# Substitutions in a minibinder against a Rothia DUF7710 protein

The target is a DUF7710 domain-containing protein from Rothia, possibly represented here by a single domain.

Target sequence: MDELYIWVVQGSSASFPSAIFSSREKAVRWIEKYKISGILSKYPLDISIYDWAITQGLFKPKRDDQKTPGFIQSFSTVHIEDSQYVDGVEEG

Starting binder sequence: SEKRKIVEELLRKLDELLSQPKISPKELIELIEYIIKELDKISSPEADFIKRRLRRMVNYLENVDITPEEFKEVRRILRKKIRRYLKLLLQ

In silico complex, binder last:
């Protein structure tokens, strides 16, 4: 079964995301409309980044500290796909 | 400008380190921390945004046990992302 994904936009001057879309196309339309500068990221839906990384073979928890709530709740991975935009245009 | 000069030097150091065939995660962490420190010289919301993302990269590198094989892909990903973030400051 394929995982569902959402598209999160965080402005380059913001400390938080301002928009979440069900498709990349919808996100890009909004970014282009308002000439947003920032990062567009693809996140899996209904699964944490920690669990997602494990299922993708991108992370294998080995140490006990890697299984604690603190580690899990703050987990991030470099493998989350993202794109950068400047004034509504994707930077290569 | 002073900002442009700082960013261009950071891009040069990034490329220099990551052109080496064998670097360690520790060496990459040290470079990222150096970049964060140098970005403290730039007072802007964009620099703050970039520093927060760089700190997440350091946290990942410090807390995820990465095999040498896995690190090849990780360093490729991080080089690309860090370059893009730094170039944001040149806009």

Every structure and every judgment of binding below comes from computation rather than measurement.

## Helix 1, the central loop and helix 3 of the binder

The mutant p.Leu17Lys ranks about level with the starting design and is not kept. Position 17, in helix 1, makes no lasting contact with the target as either leucine or lysine. Elsewhere, binder Arg84 picks up a contact with target Gly92, to no evident benefit.

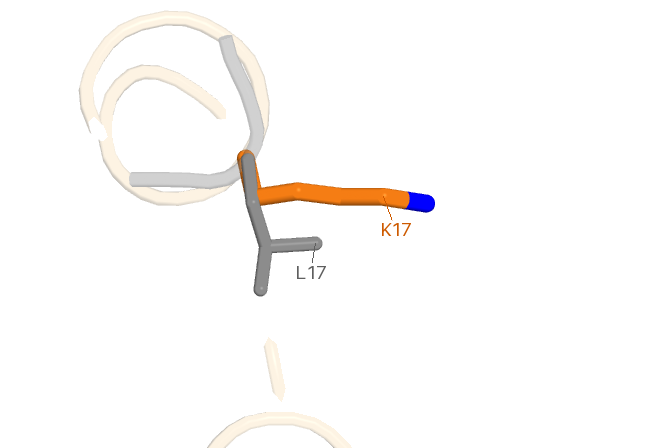
The p.Leu17Lys site, with no target residue near enough to draw; close-ups show the old side chain in gray, the new one in orange and target residues in blue. Only one of the repeated predictions is pictured each time, with dashes for its possible hydrogen bonds; the discussion ignores those that don't recur across predictions.

In the loop between helices 3 and 4, p.Val64Tyr is predicted to diminish binding and is dropped. Valine rests against target Phe59. Tyrosine keeps that contact, reaches target Phe71 and Phe75, and hydrogen-bonds to the backbone of target Ser76, while binder Asn63 loses touch with Phe71. The bulky ring may be hard to accommodate here despite its added contacts.

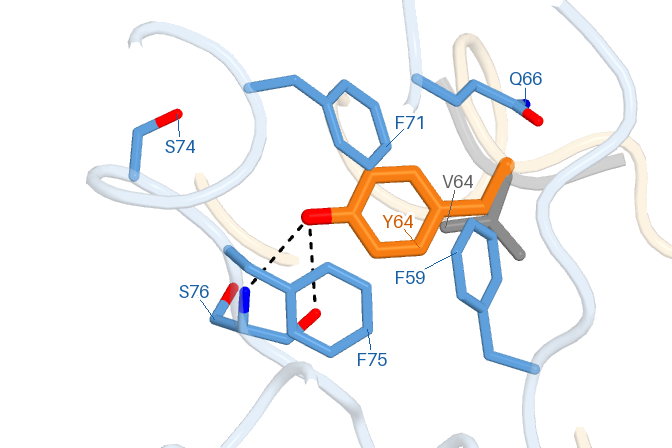
The p.Val64Tyr substitution with target Phe59, Phe71, Phe75 and Ser76.

Predicted binding is essentially unchanged by p.Arg52Glu, which is not retained. In helix 3, arginine hydrogen-bonds to the backbone of target Ala14 and lies against target Ser15, whereas glutamate holds neither contact. Since even a charge reversal is tolerated, these interactions probably contribute little.

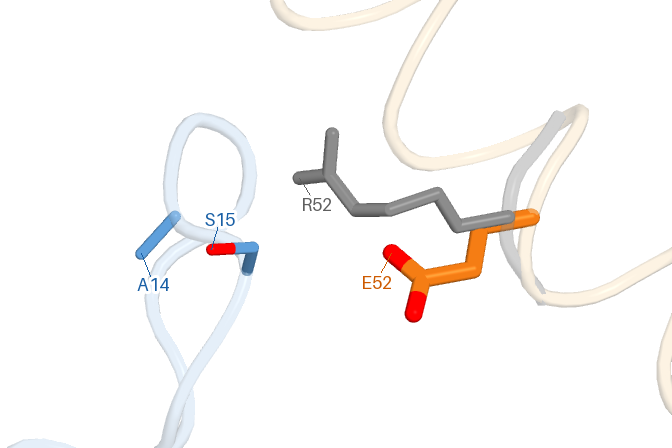
The p.Arg52Glu substitution with target Ala14 and Ser15.

## Helix 4 and the target segment from Val78 to Gln84

The p.Ile77Val mutant ranks far lower than the starting design and is discarded. Binder Ile77, in helix 4, joins Val74 and Leu78 in a hydrophobic patch against target Val78. Valine is only one carbon smaller, yet the binder can no longer be placed reliably on the target. The patch may need the full reach of isoleucine, although no dependable model is available to confirm this.

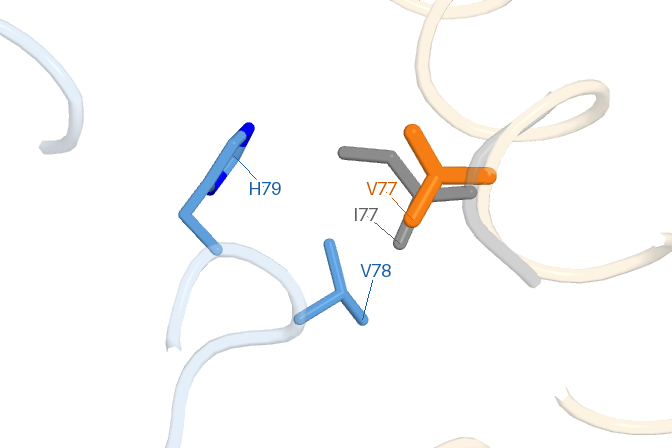
The p.Ile77Val substitution with target Val78 and His79.

One helical turn along, p.Lys81Met is predicted to diminish binding sharply and is also rejected. Lysine donates hydrogen bonds to the backbone of target Val78 and Ile80 and forms a salt bridge with target Asp82. Methionine has a similar shape but neither the charge nor the donor group, and the mutant yields no trustworthy binding arrangement. The lysine's amino group therefore appears to be an anchor.

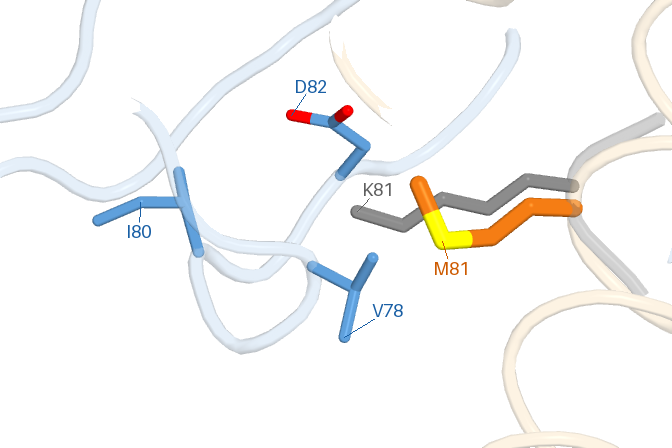
The p.Lys81Met substitution with target Val78, Ile80 and Asp82.

With p.Arg84Gly, the binder ranks higher, and this mutant becomes the best design so far. Arginine makes a salt bridge and a backbone hydrogen bond with target Asp82, and its own backbone bonds to target Gln84. Glycine only grazes Gln84, but its neighbours gain nonpolar contacts: binder Lys81 with target Asp82, binder Tyr85 with target Gln84, and binder Leu88 with target Ile39. Removing the long side chain may let helix 4 settle more snugly, outweighing the lost bonds.

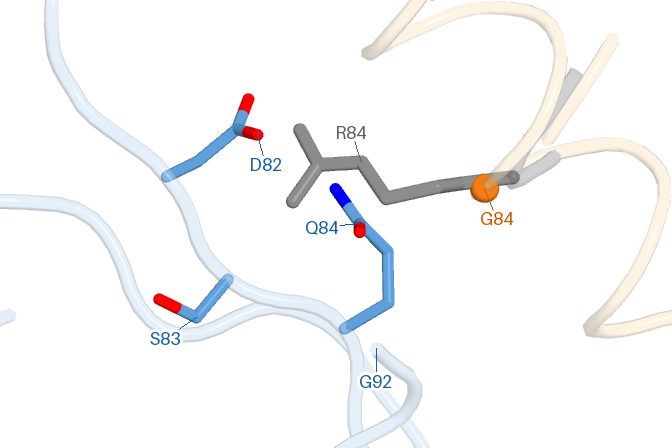
The p.Arg84Gly substitution with target Asp82, Ser83, Gln84 and Gly92.

## The central loop and its flanking helices

Added to the Gly84 design, p.Val64Thr is predicted to boost binding and is carried forward. Threonine meets target Phe59 just as valine does. Binder Asn63 loses its contact with target Phe71, but it also does so with tyrosine at 64, so the contacts do not account for the opposite outcomes. Threonine keeps valine's compact, branched shape, and its hydroxyl may suit a partly exposed loop.

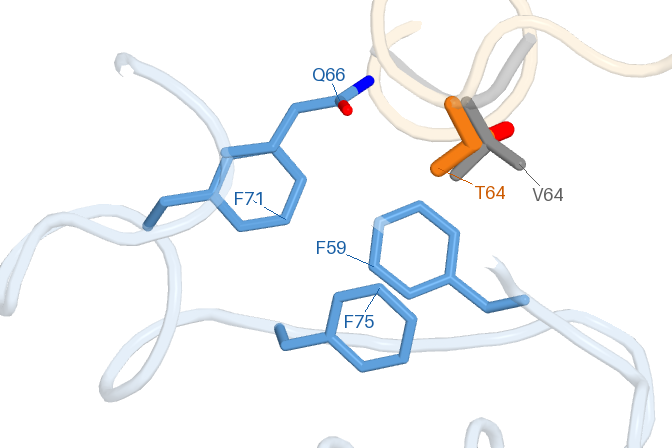
The p.Val64Thr substitution with target Phe59, Gln66, Phe71 and Phe75.

The combination p.Val74Ala + p.Lys81Leu + p.Tyr85Phe ranks far lower than the best design so far and is abandoned. No reliable model of the complex emerges. Alanine shortens a side chain that touches target Val78, and leucine cannot make lysine's bonds to target Val78, Ile80 and Asp82. Phenylalanine retains the ring that lies against target Ile39, Asp82 and Gln84, but lacks the hydroxyl that bonds to Asp82. Losing Lys81 could suffice, given the methionine result, but the three effects cannot be separated.

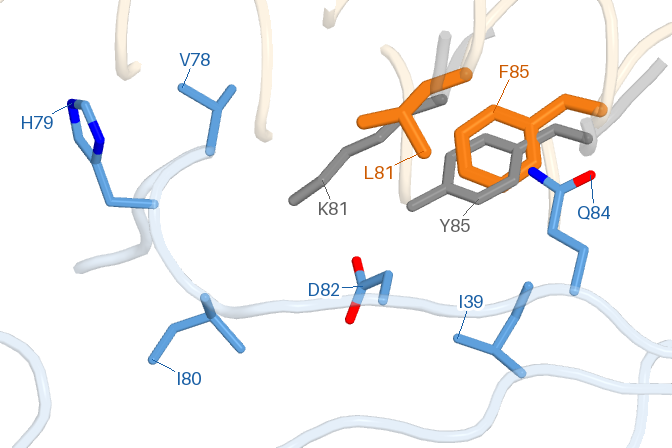
The p.Lys81Leu and p.Tyr85Phe substitutions with target Ile39, Val78, Ile80, Asp82 and Gln84.

The conservative p.Arg75Lys leaves the ranking about where it is and is not adopted. Although position 75 lies in helix 4 beside the hydrophobic patch, neither side chain engages the target consistently, and both carry a positive charge.

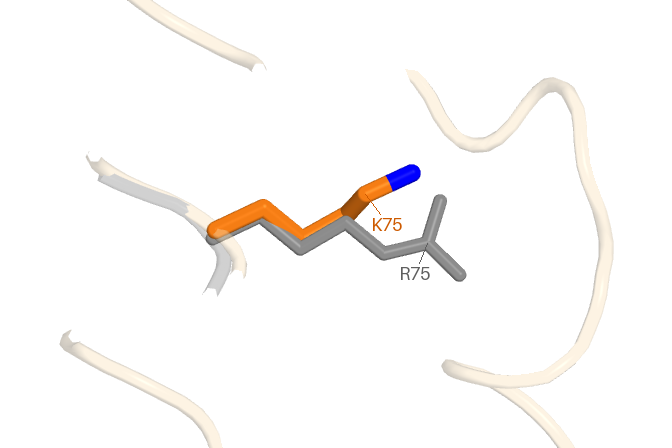
The p.Arg75Lys site, with no target residue near enough to draw.

For p.Glu46Ser + p.Asp65His + p.Lys81His, predicted binding is greatly diminished, and none of the three is kept. In helix 3, Ser46 replaces glutamate's packing against target Ser12 and Ser13 with hydrogen bonds to their backbone. In the loop, His65 gives up aspartate's salt bridge to target Arg63 and hydrogen bond to target Gln66, and merely brushes target Lys62. His81 still touches target Asp82 but loses the salt bridge and both backbone bonds.

Other contacts shift too: binder Asn63 gains target Arg63 and Phe71, for example, while binder Arg53 loses its hydrogen bond to target Gln10. The loss of two charged attachments plausibly explains the decline, though their separate costs are unknown.

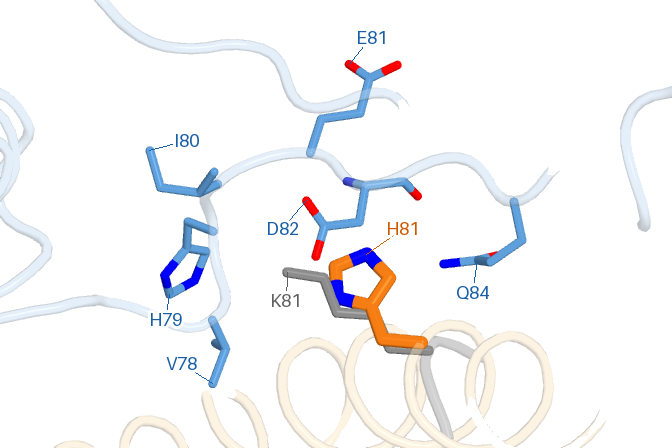
The p.Lys81His substitution with target Val78, Ile80 and Asp82.

## Helix 3 and the target loops at Ser12 and Thr77

The p.Tyr60Leu mutant ranks lower and is set aside. Both residues lie against target Thr77 and Val78, so the contact partners alone do not explain the difference. A broad aromatic ring may cover this surface better than the smaller, branched leucine.

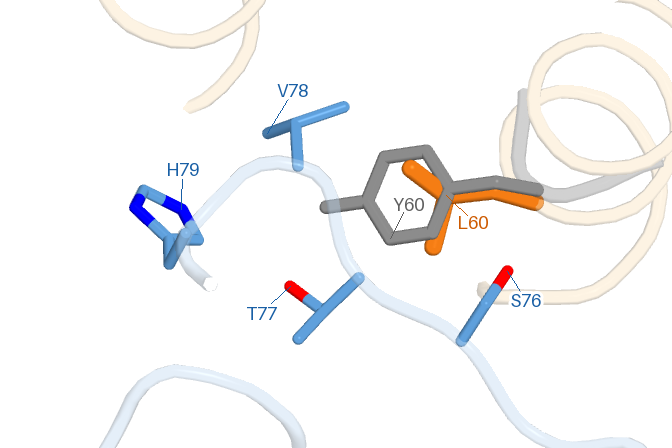
The p.Tyr60Leu substitution with target Ser76, Thr77, Val78 and His79.

No appreciable change in predicted binding follows p.Arg52Tyr, so arginine stays. In the best design so far, Arg52 only skims target Ala14 and Ser15, and tyrosine finds no stable partner. Binder Arg56 gains a hydrogen bond to the backbone of target Ser74 without apparent effect. As with glutamate, position 52 behaves as peripheral.

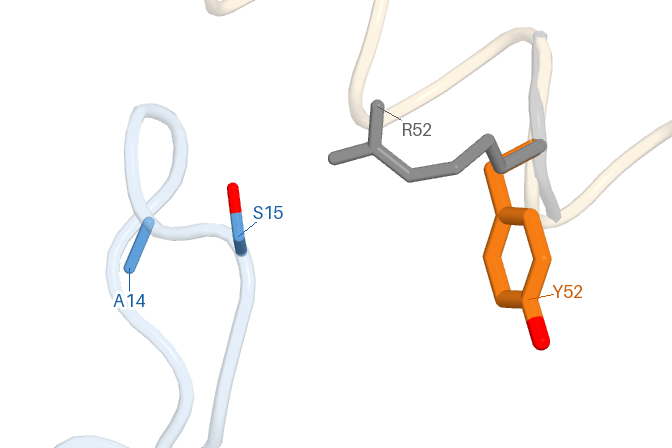
The p.Arg52Tyr substitution with target Ala14 and Ser15.

The substitution p.Phe49Asn is predicted to boost binding and joins Thr64 and Gly84 in the best design so far. Phenylalanine sits against target Gln10, Ser12 and Ile39. Asparagine trades this packing for hydrogen bonds to the backbone of target Ser12 and Ala14. This target loop is made of small residues that leave its peptide groups accessible, so a short amide probably complements it better than a hydrophobic ring.

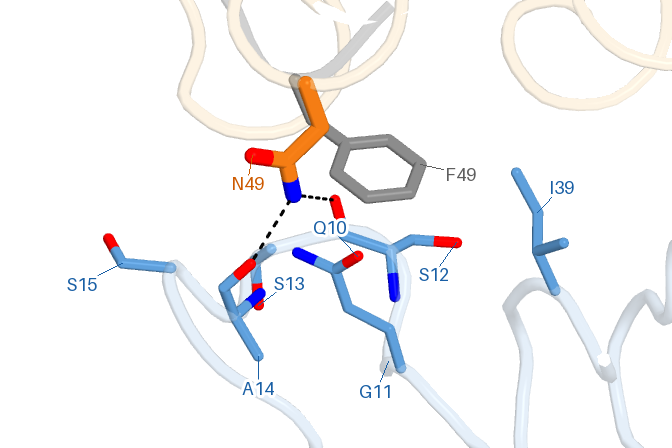
The p.Phe49Asn substitution with target Gln10, Ser12, Ala14 and Ile39.

## The end of helix 4 and the rim along helix 3

On its own, p.Lys87Arg ranks on a par with the best design so far and is not taken up. Near the end of helix 4, neither lysine nor arginine forms a persistent target contact in these models, and the charge is unchanged.

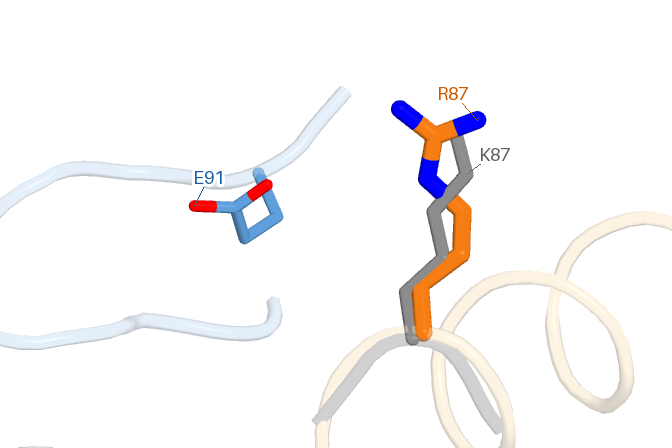
The p.Lys87Arg substitution with target Glu91.

The mutant p.Arg56Ala + p.Lys87Arg + p.Leu88Met ranks higher, and all three substitutions are carried forward. Position 56, in helix 3, has only marginal contact with target Ser76 before and after. Arg87 now forms a salt bridge with target Glu91. Met88 keeps leucine's contacts with target Ile39 and Gln84 and extends to target Gly38 and Val86, as its longer, flexible chain allows. Because Arg87 alone is neutral, the gain seems to need at least one of the other substitutions. The wider packing and the salt bridge may both help, but neither is isolated.

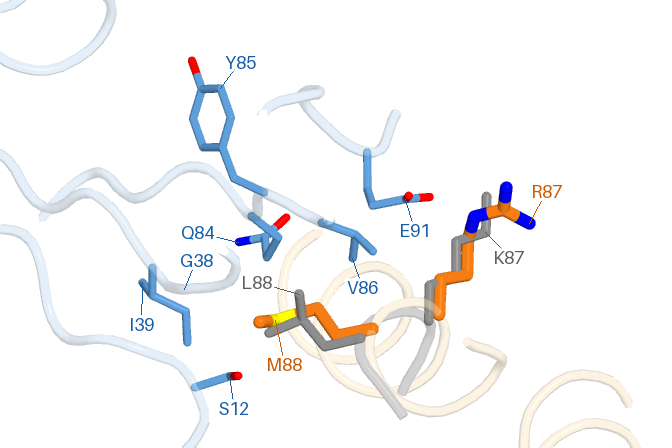
The p.Leu88Met and p.Lys87Arg substitutions with target Gly38, Ile39, Gln84, Val86 and Glu91.

Predicted binding holds steady with p.Asn59Phe, which is left out. Asparagine, in helix 3, has no regular target partner. Phenylalanine reaches target Phe71, and binder Asn63 regains contact with the same ring. Aromatic pairing is often favorable, but here the added contact brings no clear return.

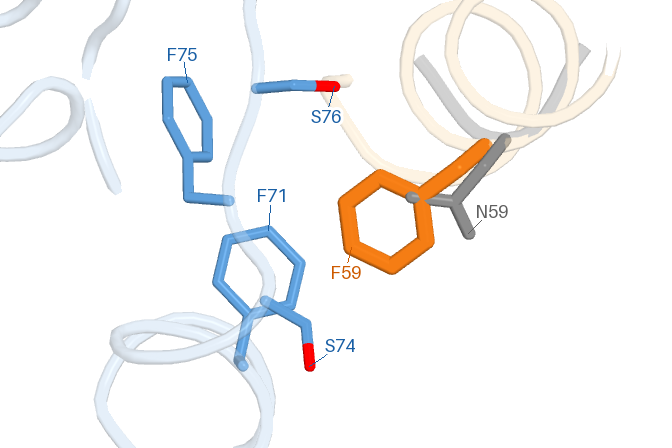
The p.Asn59Phe substitution with target Phe71, Ser74, Phe75 and Ser76.

The p.Glu46Pro mutant ranks much the same as the best design so far, and glutamate remains. Glutamate touches target Ser12 and Ser13, proline only Ser12. The acidic group seems dispensable, and proline is probably tolerated because it falls at the start of helix 3, where its missing backbone NH matters little.

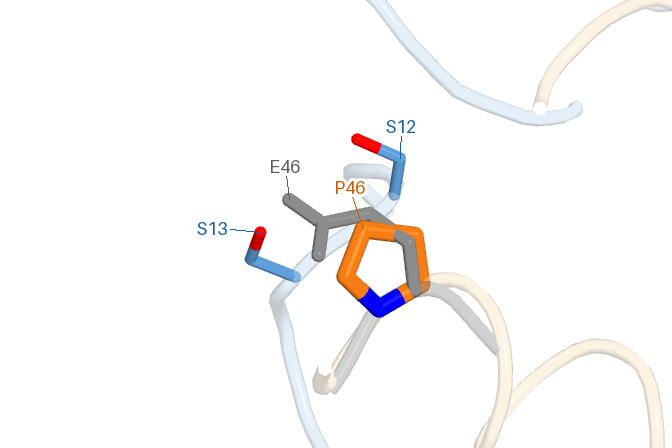
The p.Glu46Pro substitution with target Ser12 and Ser13.

Next door, p.Pro45Lys is neutral for predicted binding and is not incorporated. Both residues contact target Ser13, suggesting that this edge position accepts quite different side chains.

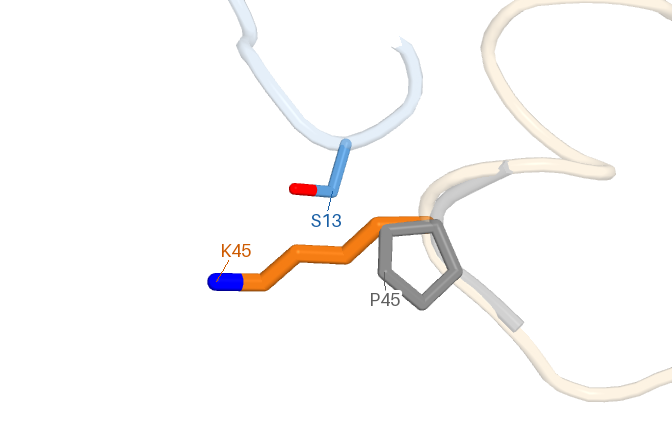
The p.Pro45Lys substitution with target Ser13.

## The complete interface

The best design overall carries p.Phe49Asn + p.Arg56Ala + p.Val64Thr + p.Arg84Gly + p.Lys87Arg + p.Leu88Met. It ranks far higher than the starting design, and its interface is modelled with confidence.

Final binder sequence: SEKRKIVEELLRKLDELLSQPKISPKELIELIEYIIKELDKISSPEADNIKRRLRAMVNYLENTDITPEEFKEVRRILRKKIRGYLRMLLQ

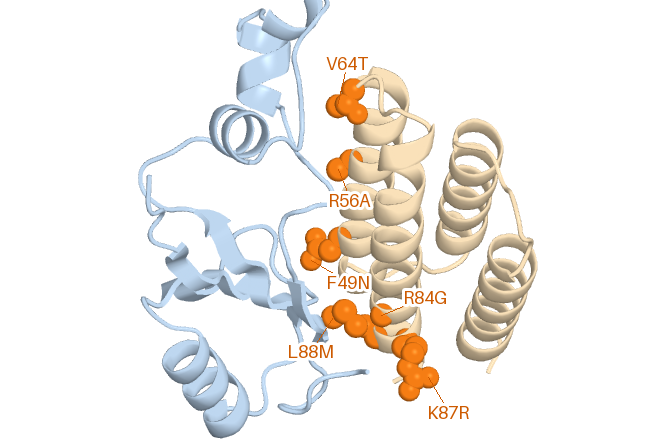
The whole final complex, with the target in pale blue, the binder in pale orange and side chains that differ from the start as orange spheres.

The predictions favor a binder centered on the target segment from Val78 to Asp82. Binder position 81 calls for lysine, which bonds to the backbone of target Val78 and Ile80 and pairs with target Asp82. Around target Val78, the models favor hydrophobic cover, particularly isoleucine at binder position 77 and tyrosine at 60, accompanied by Val74 and Leu78. Binder Tyr85 and Arg53 also engage target Ile39 and Asp82, though neither is tested alone.

Around this center, compact side chains are favored: glycine over arginine at binder position 84, asparagine at 49 to bond with the backbone of target Ser12 and Ala14, and threonine at 64 against target Phe59. Binder Asp65 is probably worth preserving for its bonds to target Arg63 and Gln66. Met88, against target Gly38, Ile39, Gln84 and Val86, and Arg87, opposite target Glu91, are supported only as a set with Ala56.

The predictions argue against replacing binder Lys81, shrinking Ile77 or Tyr60, or placing a large ring at 49 or 64. The single substitutions tried at binder positions 17, 45, 46, 52, 59 and 75 matter little. Extra contacts alone are a poor guide, since the models appear to reward side chains matched in size and polarity to the target surface they face.